The site on heat shock protein HspQ, from a Planctomycetota bacterium, posed a problem of mixed chemistry. Aromatic rings lay among polar side chains, charges and exposed backbone, much of it in loops. A binder had to cover the rings while repaying the polar groups for any water it displaced.

The target sequence: MEEKFKYTVGQLVEHQRYSYRGVVVSRDSSCQASSEWYEGNLTQPAREQPWYHVLVHGGDHSTYVAEENLREDTGGEQVIHPLAATFFMYFTEGRYTPREGASFPGAEG

The starting design, a 67-residue minibinder: QSKEDFVAAVKRLKGSPEYREMERYVREGNDAALVQFIFRIAELRPFYNALSPDQQVDAAVRAIRNQ

Binder helix 3 lay against target Y18 and Y20, helix 4 met target D60 and H61, and helix 5 reached target Y18 and the stretch from G40 to T43. Each variant was compared with its parent, the best design up to that point. All structures and outcomes here were computer predictions from a model of the interface, and none was measured.

## Variant 1: D54->M

Binder D54, in helix 5, hydrogen bonded to target Y18 and to both the side chain and backbone of T43, while packing against Y18 and L42. The predicted effect of methionine was negative, and the parent stayed. The variant could not be placed reliably on the target. A thioether is a poor substitute for a carboxylate, so those polar groups probably lost their partner.

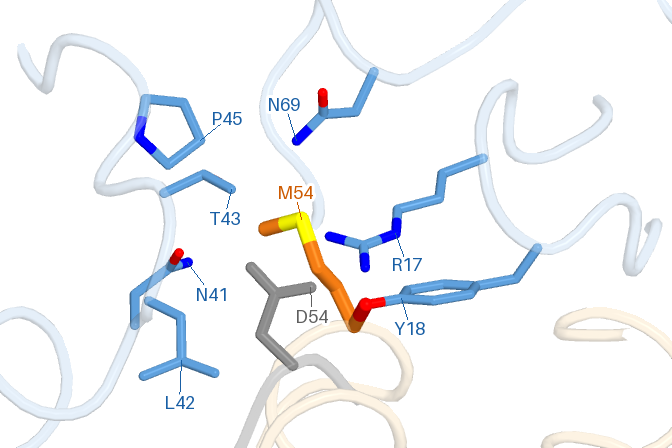
D54->M beside target Y18, N41, L42 and T43, with the old side chain gray, the new one orange and the target's residues blue. Dashes in these pictures mark polar contacts in a single prediction; the description keeps to bonds found in a majority of the models.

## Variant 2: R45->Q, L51->V, S52->I

Binder R45 formed a salt bridge with target D60. In the loop before helix 5, binder L51 grazed target W37, and S52 hydrogen bonded to target N41. Together the mutations had a negative predicted effect and were dropped. No dependable binding mode emerged. Losing the charge or the hydroxyl could have been responsible, but the causes could not be separated.

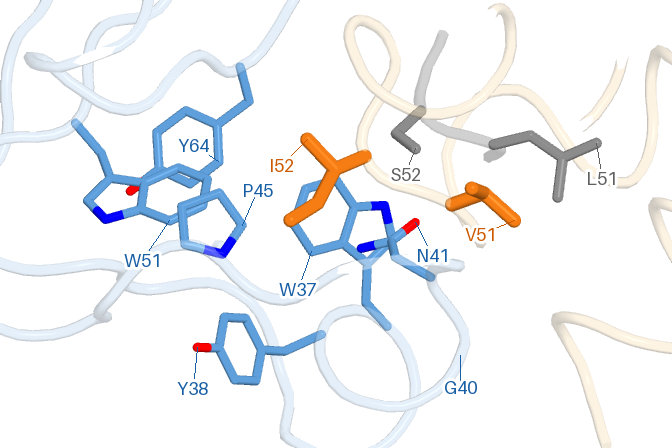
S52->I and L51->V near target W37, G40 and N41.

## Variant 3: Q36->P

Binder Q36, in helix 3, hydrogen bonded to the backbone of target Y18 and rested on Y20. Proline gave a positive predicted effect, and this variant became the parent.

P36 packed against target S19, binder A32 gained a backbone-to-backbone hydrogen bond with S19, and binder V35 reached target Y20. Binder A32 and D54 stopped packing on target Y18, while D54 replaced binder Q55 against target N41. Proline constrains the backbone, and a small reseating of the helix may have outweighed the lost glutamine bond.

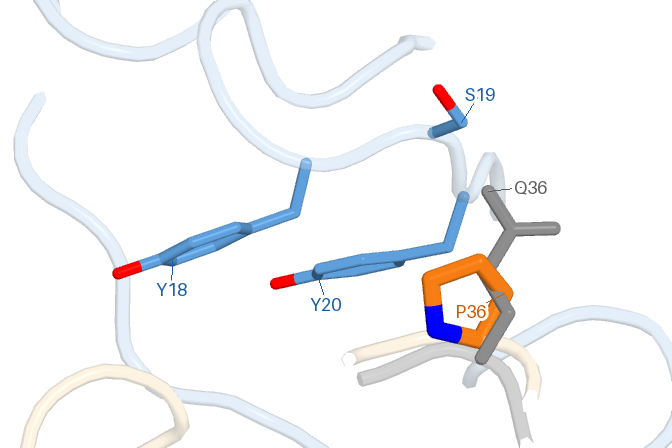
Q36->P beside target Y18, S19 and Y20.

## Variant 4: D58->N

Binder D58, in helix 5, lay against target L42. With asparagine the predicted effect was negative, so aspartate was retained. N58 only brushed L42. The amide is nearly the same size as the carboxylate, and this small change in contact did not clearly explain the result.

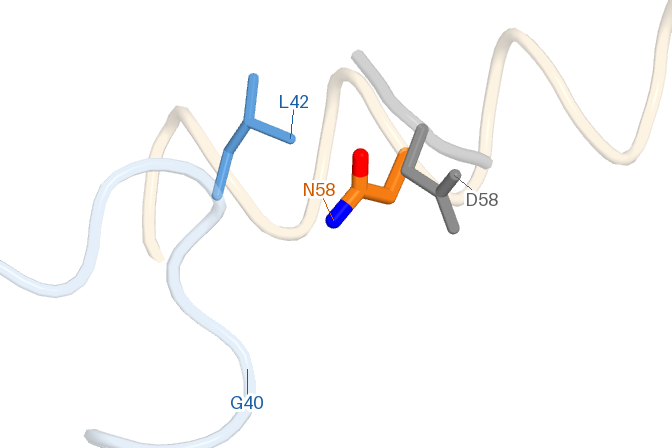
D58->N near target G40 and L42.

## Variant 5: Q55->M

In this parent, binder Q55 hydrogen bonded to the backbone of target W37 and packed on G40. Methionine had a strongly negative predicted effect and was discarded. The complex was too uncertain to describe. Methionine has roughly glutamine's reach but no amide, which suggested that filling the space beside this backbone was not enough.

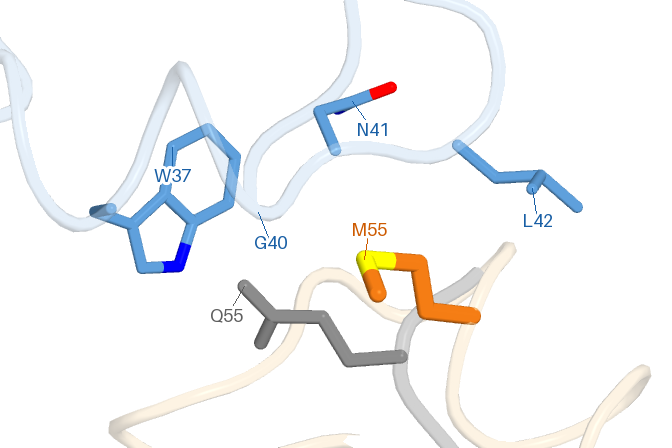
Q55->M near target W37, G40 and N41.

## Variant 6: V35->I

Binder V35, in helix 3, touched target Y18 and Y20. The predicted effect of isoleucine came out negative, leaving the parent in place. I35 touched the same tyrosines, so the contacts offered no explanation. Its extra carbon may have sat awkwardly against the rings.

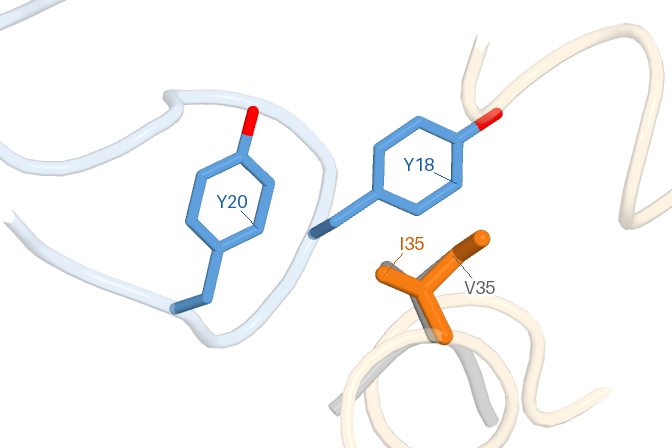
V35->I against target Y18 and Y20.

## Variant 7: P53->I

Binder P53 began helix 5 and packed against target Y18 and T63. Isoleucine was rejected, its predicted effect being strongly negative. No trustworthy arrangement of the chains was found. Proline often suits the first turn of a helix, and its compact ring can lie against an aromatic face. A branched side chain probably reproduced neither advantage.

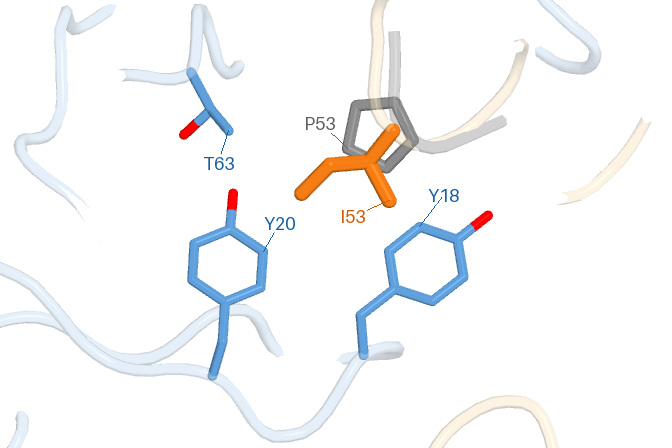
P53->I beside target Y18, Y20 and T63.

## Variant 8: F39->I, P53->I, Q55->N

Binder F39 covered target Y20, V56 and H61. Binder P53 met target Y18 and T63, and binder Q55 met target G40 and the W37 backbone. The combined predicted effect was strongly negative, and none of the mutations was kept. The variant had no reliable placement. Since P53->I had caused a large loss alone, little could be learned about the other two.

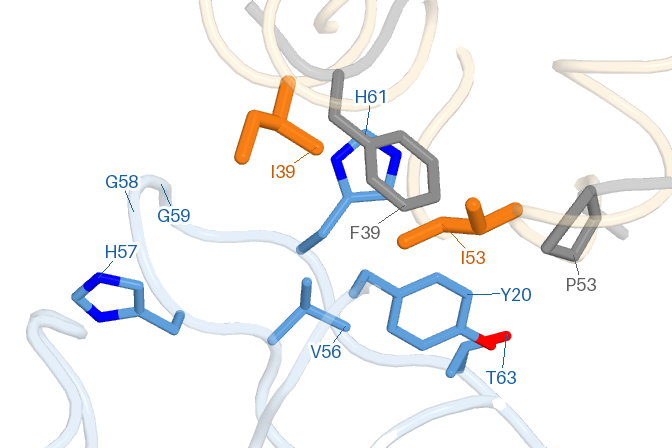
F39->I and P53->I near target Y20, V56, H61 and T63.

## Variant 9: D54->L

Binder D54 still hydrogen bonded to target Y18 and T43, and now packed against N41. For leucine the predicted effect was strongly negative, and aspartate stayed. Where the binder would sit became unclear. Leucine branches much as aspartate does but cannot hydrogen bond through its side chain, so shape alone seemed insufficient.

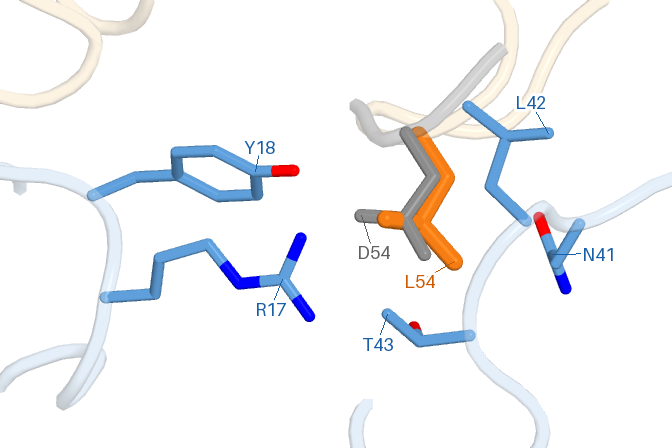
D54->L, laid onto the earlier design's pose, near target Y18, N41 and T43.

## Variant 10: V57->G

Binder V57, in helix 5, packed against target Y18. Removing its side chain produced a strongly negative predicted effect, and the parent was unchanged. No convincing complex formed in the model. Glycine probably uncovered part of the tyrosine, and its flexibility may also have loosened the helix.

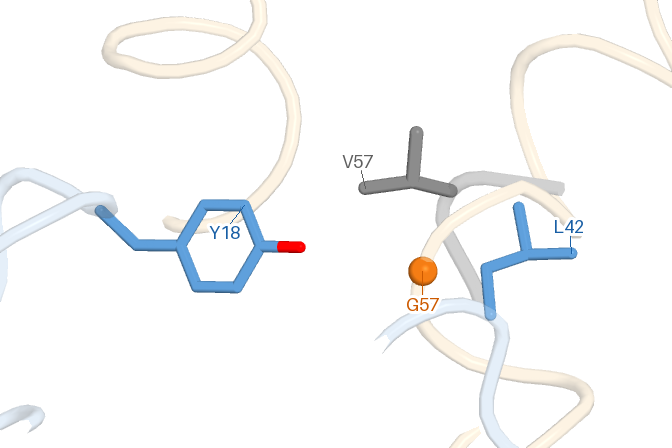
V57->G, laid onto the earlier design's pose, near target Y18 and L42.

## Variant 11: D54->A

This mutation trimmed the binder aspartate that bonded to target Y18 and T43 down to a methyl group. The predicted effect was strongly negative, so it was set aside. Again the binding mode was unresolved. Alanine is small and favors helices, making crowding an unlikely cause. What methionine, leucine and alanine shared was the missing carboxylate.

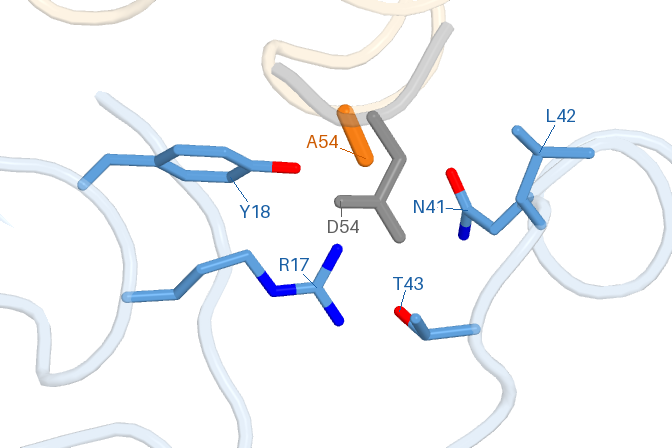
D54->A, laid onto the earlier design's pose, near target Y18, N41 and T43.

## Variant 12: F39->W

Binder F39, in helix 3, rested on target Y20, V56 and H61. Tryptophan had a strongly positive predicted effect, making this variant the new parent.

W39 kept those partners and extended to target T63, although binder V35 lost touch with target Y20. The broader indole probably covered surface that the phenyl ring had left open. As the only mutation in the variant, it could be credited with the gain.

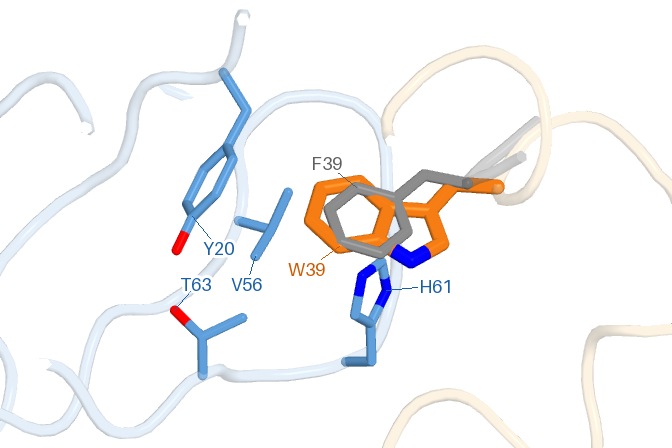
F39->W against target Y20, V56, H61 and T63.

## Variant 13: V35->L, A42->P, Q55->H

Binder V35 now touched only target Y18, and binder A42, in helix 4, had no lasting contact with the target. Binder Q55 bonded to the target W37 backbone and packed on G40. The set was strongly negative in its predicted effect and was not carried forward.

L35 reached both target Y18 and Y20, and P42 stayed off the target. H55 still packed on target G40, but bonded to the backbone of G40 and N41 instead of W37. That shift, or strain from proline in helix 4, could have caused the loss.

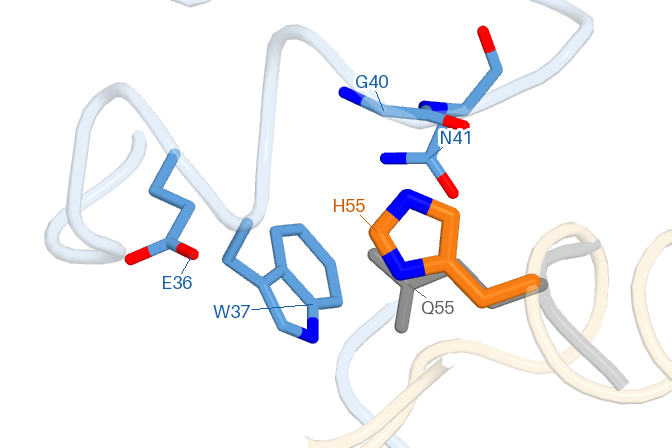
Q55->H near target W37, G40 and N41.

## Variant 14: K3->I, V35->L, P36->Q

Binder K3, in helix 1, hydrogen bonded to the backbone of target G40. Binder V35 touched target Y18, and binder P36 touched target S19. The predicted effect was positive, and all three mutations passed into the new parent.

I3 made no persistent contact, while L35 spanned target Y18 and Y20. The restored Q36 regained its bond to the Y18 backbone and its packing on Y20. Better coverage of the tyrosines was a plausible reason, though no mutation was isolated. Proline's earlier advantage may have depended on its neighbors, which then included binder F39.

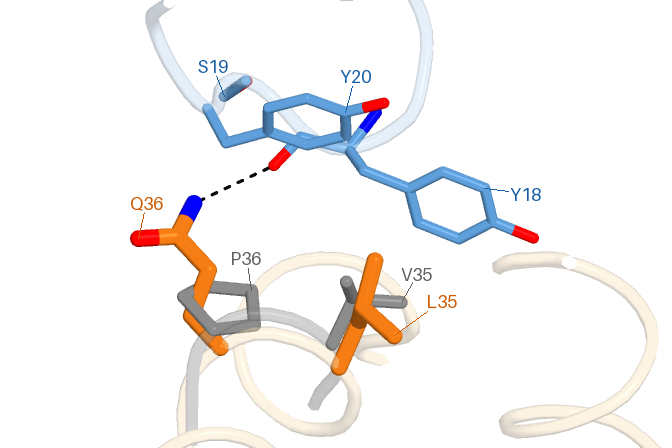
V35->L and P36->Q beside target Y18, S19 and Y20.

## Variant 15: D58->G

By now binder D58 had no consistent partner on the target. The predicted effect of glycine was neutral, and the parent was kept. G58 just skimmed target L42. In this background the carboxylate appeared dispensable, which cautioned against blaming the earlier asparagine result simply on lost charge.

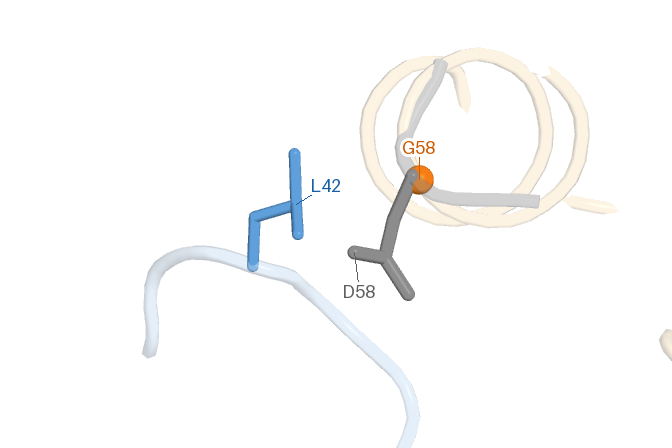
D58->G near target L42.

## Variant 16: A42->P, L44->F, Q55->H

Binder A42 and L44, both in helix 4, made no sustained contact with the target, whereas Q55 met target G40 and the W37 backbone. A strongly negative predicted effect ruled out the combination.

P42 and F44 remained clear of the target, and H55 packed on target G40 and bonded to its backbone. Binder D54 gained a bond to the target L42 backbone, but binder N49 lost target H61 and S62, and binder S52 lost target N41. The disturbance thus spread beyond the mutated positions. P42 and H55 had also appeared together in variant 13, so their roles remained confounded.

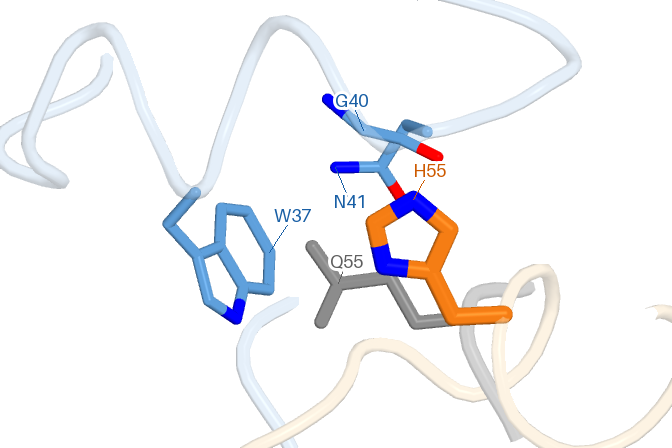
Q55->H beside target W37, G40 and N41.

## Variant 17: Q55->Y

Tyrosine replaced the binder glutamine that lay on target G40 and bonded to the W37 backbone. Its predicted effect was strongly negative, and glutamine remained.

Y55 still packed on G40 but made no hydrogen bond. Binder D54 gained a bond to the target L42 backbone and stopped packing on T43. As with the other replacements here, the likely problem was that the new side chain could not reproduce glutamine's amide and reach together.

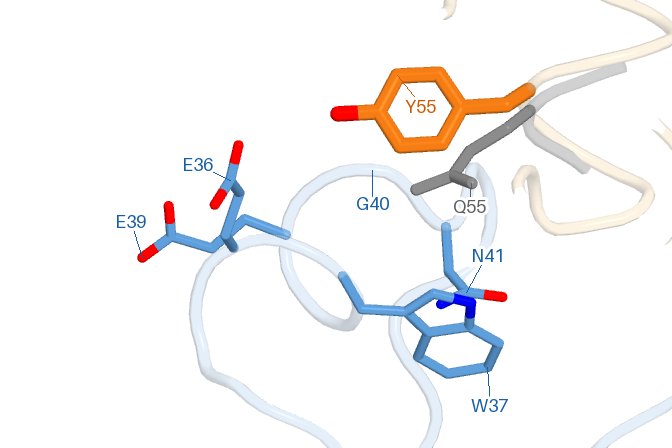
Q55->Y near target W37, G40 and N41.

## The resulting design

The best design overall was variant 14: QSIEDFVAAVKRLKGSPEYREMERYVREGNDAALLQFIWRIAELRPFYNALSPDQQVDAAVRAIRNQ

It differed from the start by K3->I, V35->L and F39->W. Its predicted binding was far better than that of the start, and its interface was modelled with confidence.

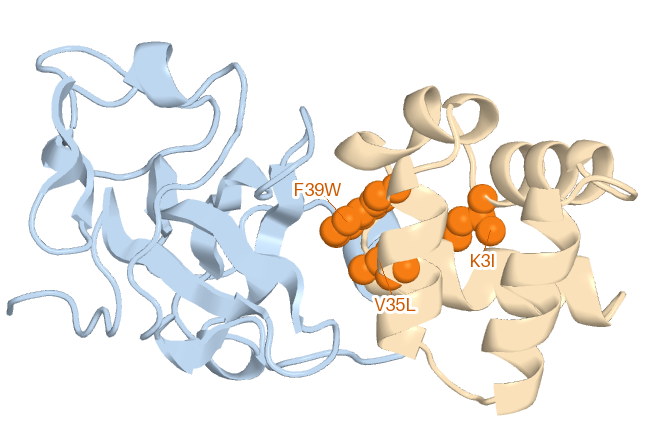
The whole final complex, with the target pale blue, the binder pale orange and the side chains that differ from the start as orange spheres.

The predictions favored broad nonpolar coverage of the target's rings. Binder position 39 did best with tryptophan, spanning target Y20, V56, H61 and T63. Compact P53 and V57 flanked target Y18. L35 and Q36 suited the tyrosines in the final design, though their support came only from a combined change.

Along target W37 to T43, the predictions favored precise polar groups: aspartate at binder 54 for T43 and nearby Y18, and glutamine at binder 55 for the W37 backbone. Binder S52 with target N41, and the salt bridges from binder R45 to target D60 and binder D31 to target R17, also featured but were never tested alone. Binder position 58 seemed peripheral in the final design.

What the predictions disfavored was a nonpolar side chain at binder 54, methionine or tyrosine at 55, isoleucine at 35 or 53, and glycine at 57. They favored adding bulk where it extended an aromatic contact, while keeping the hydrogen bonds of helix 5 intact.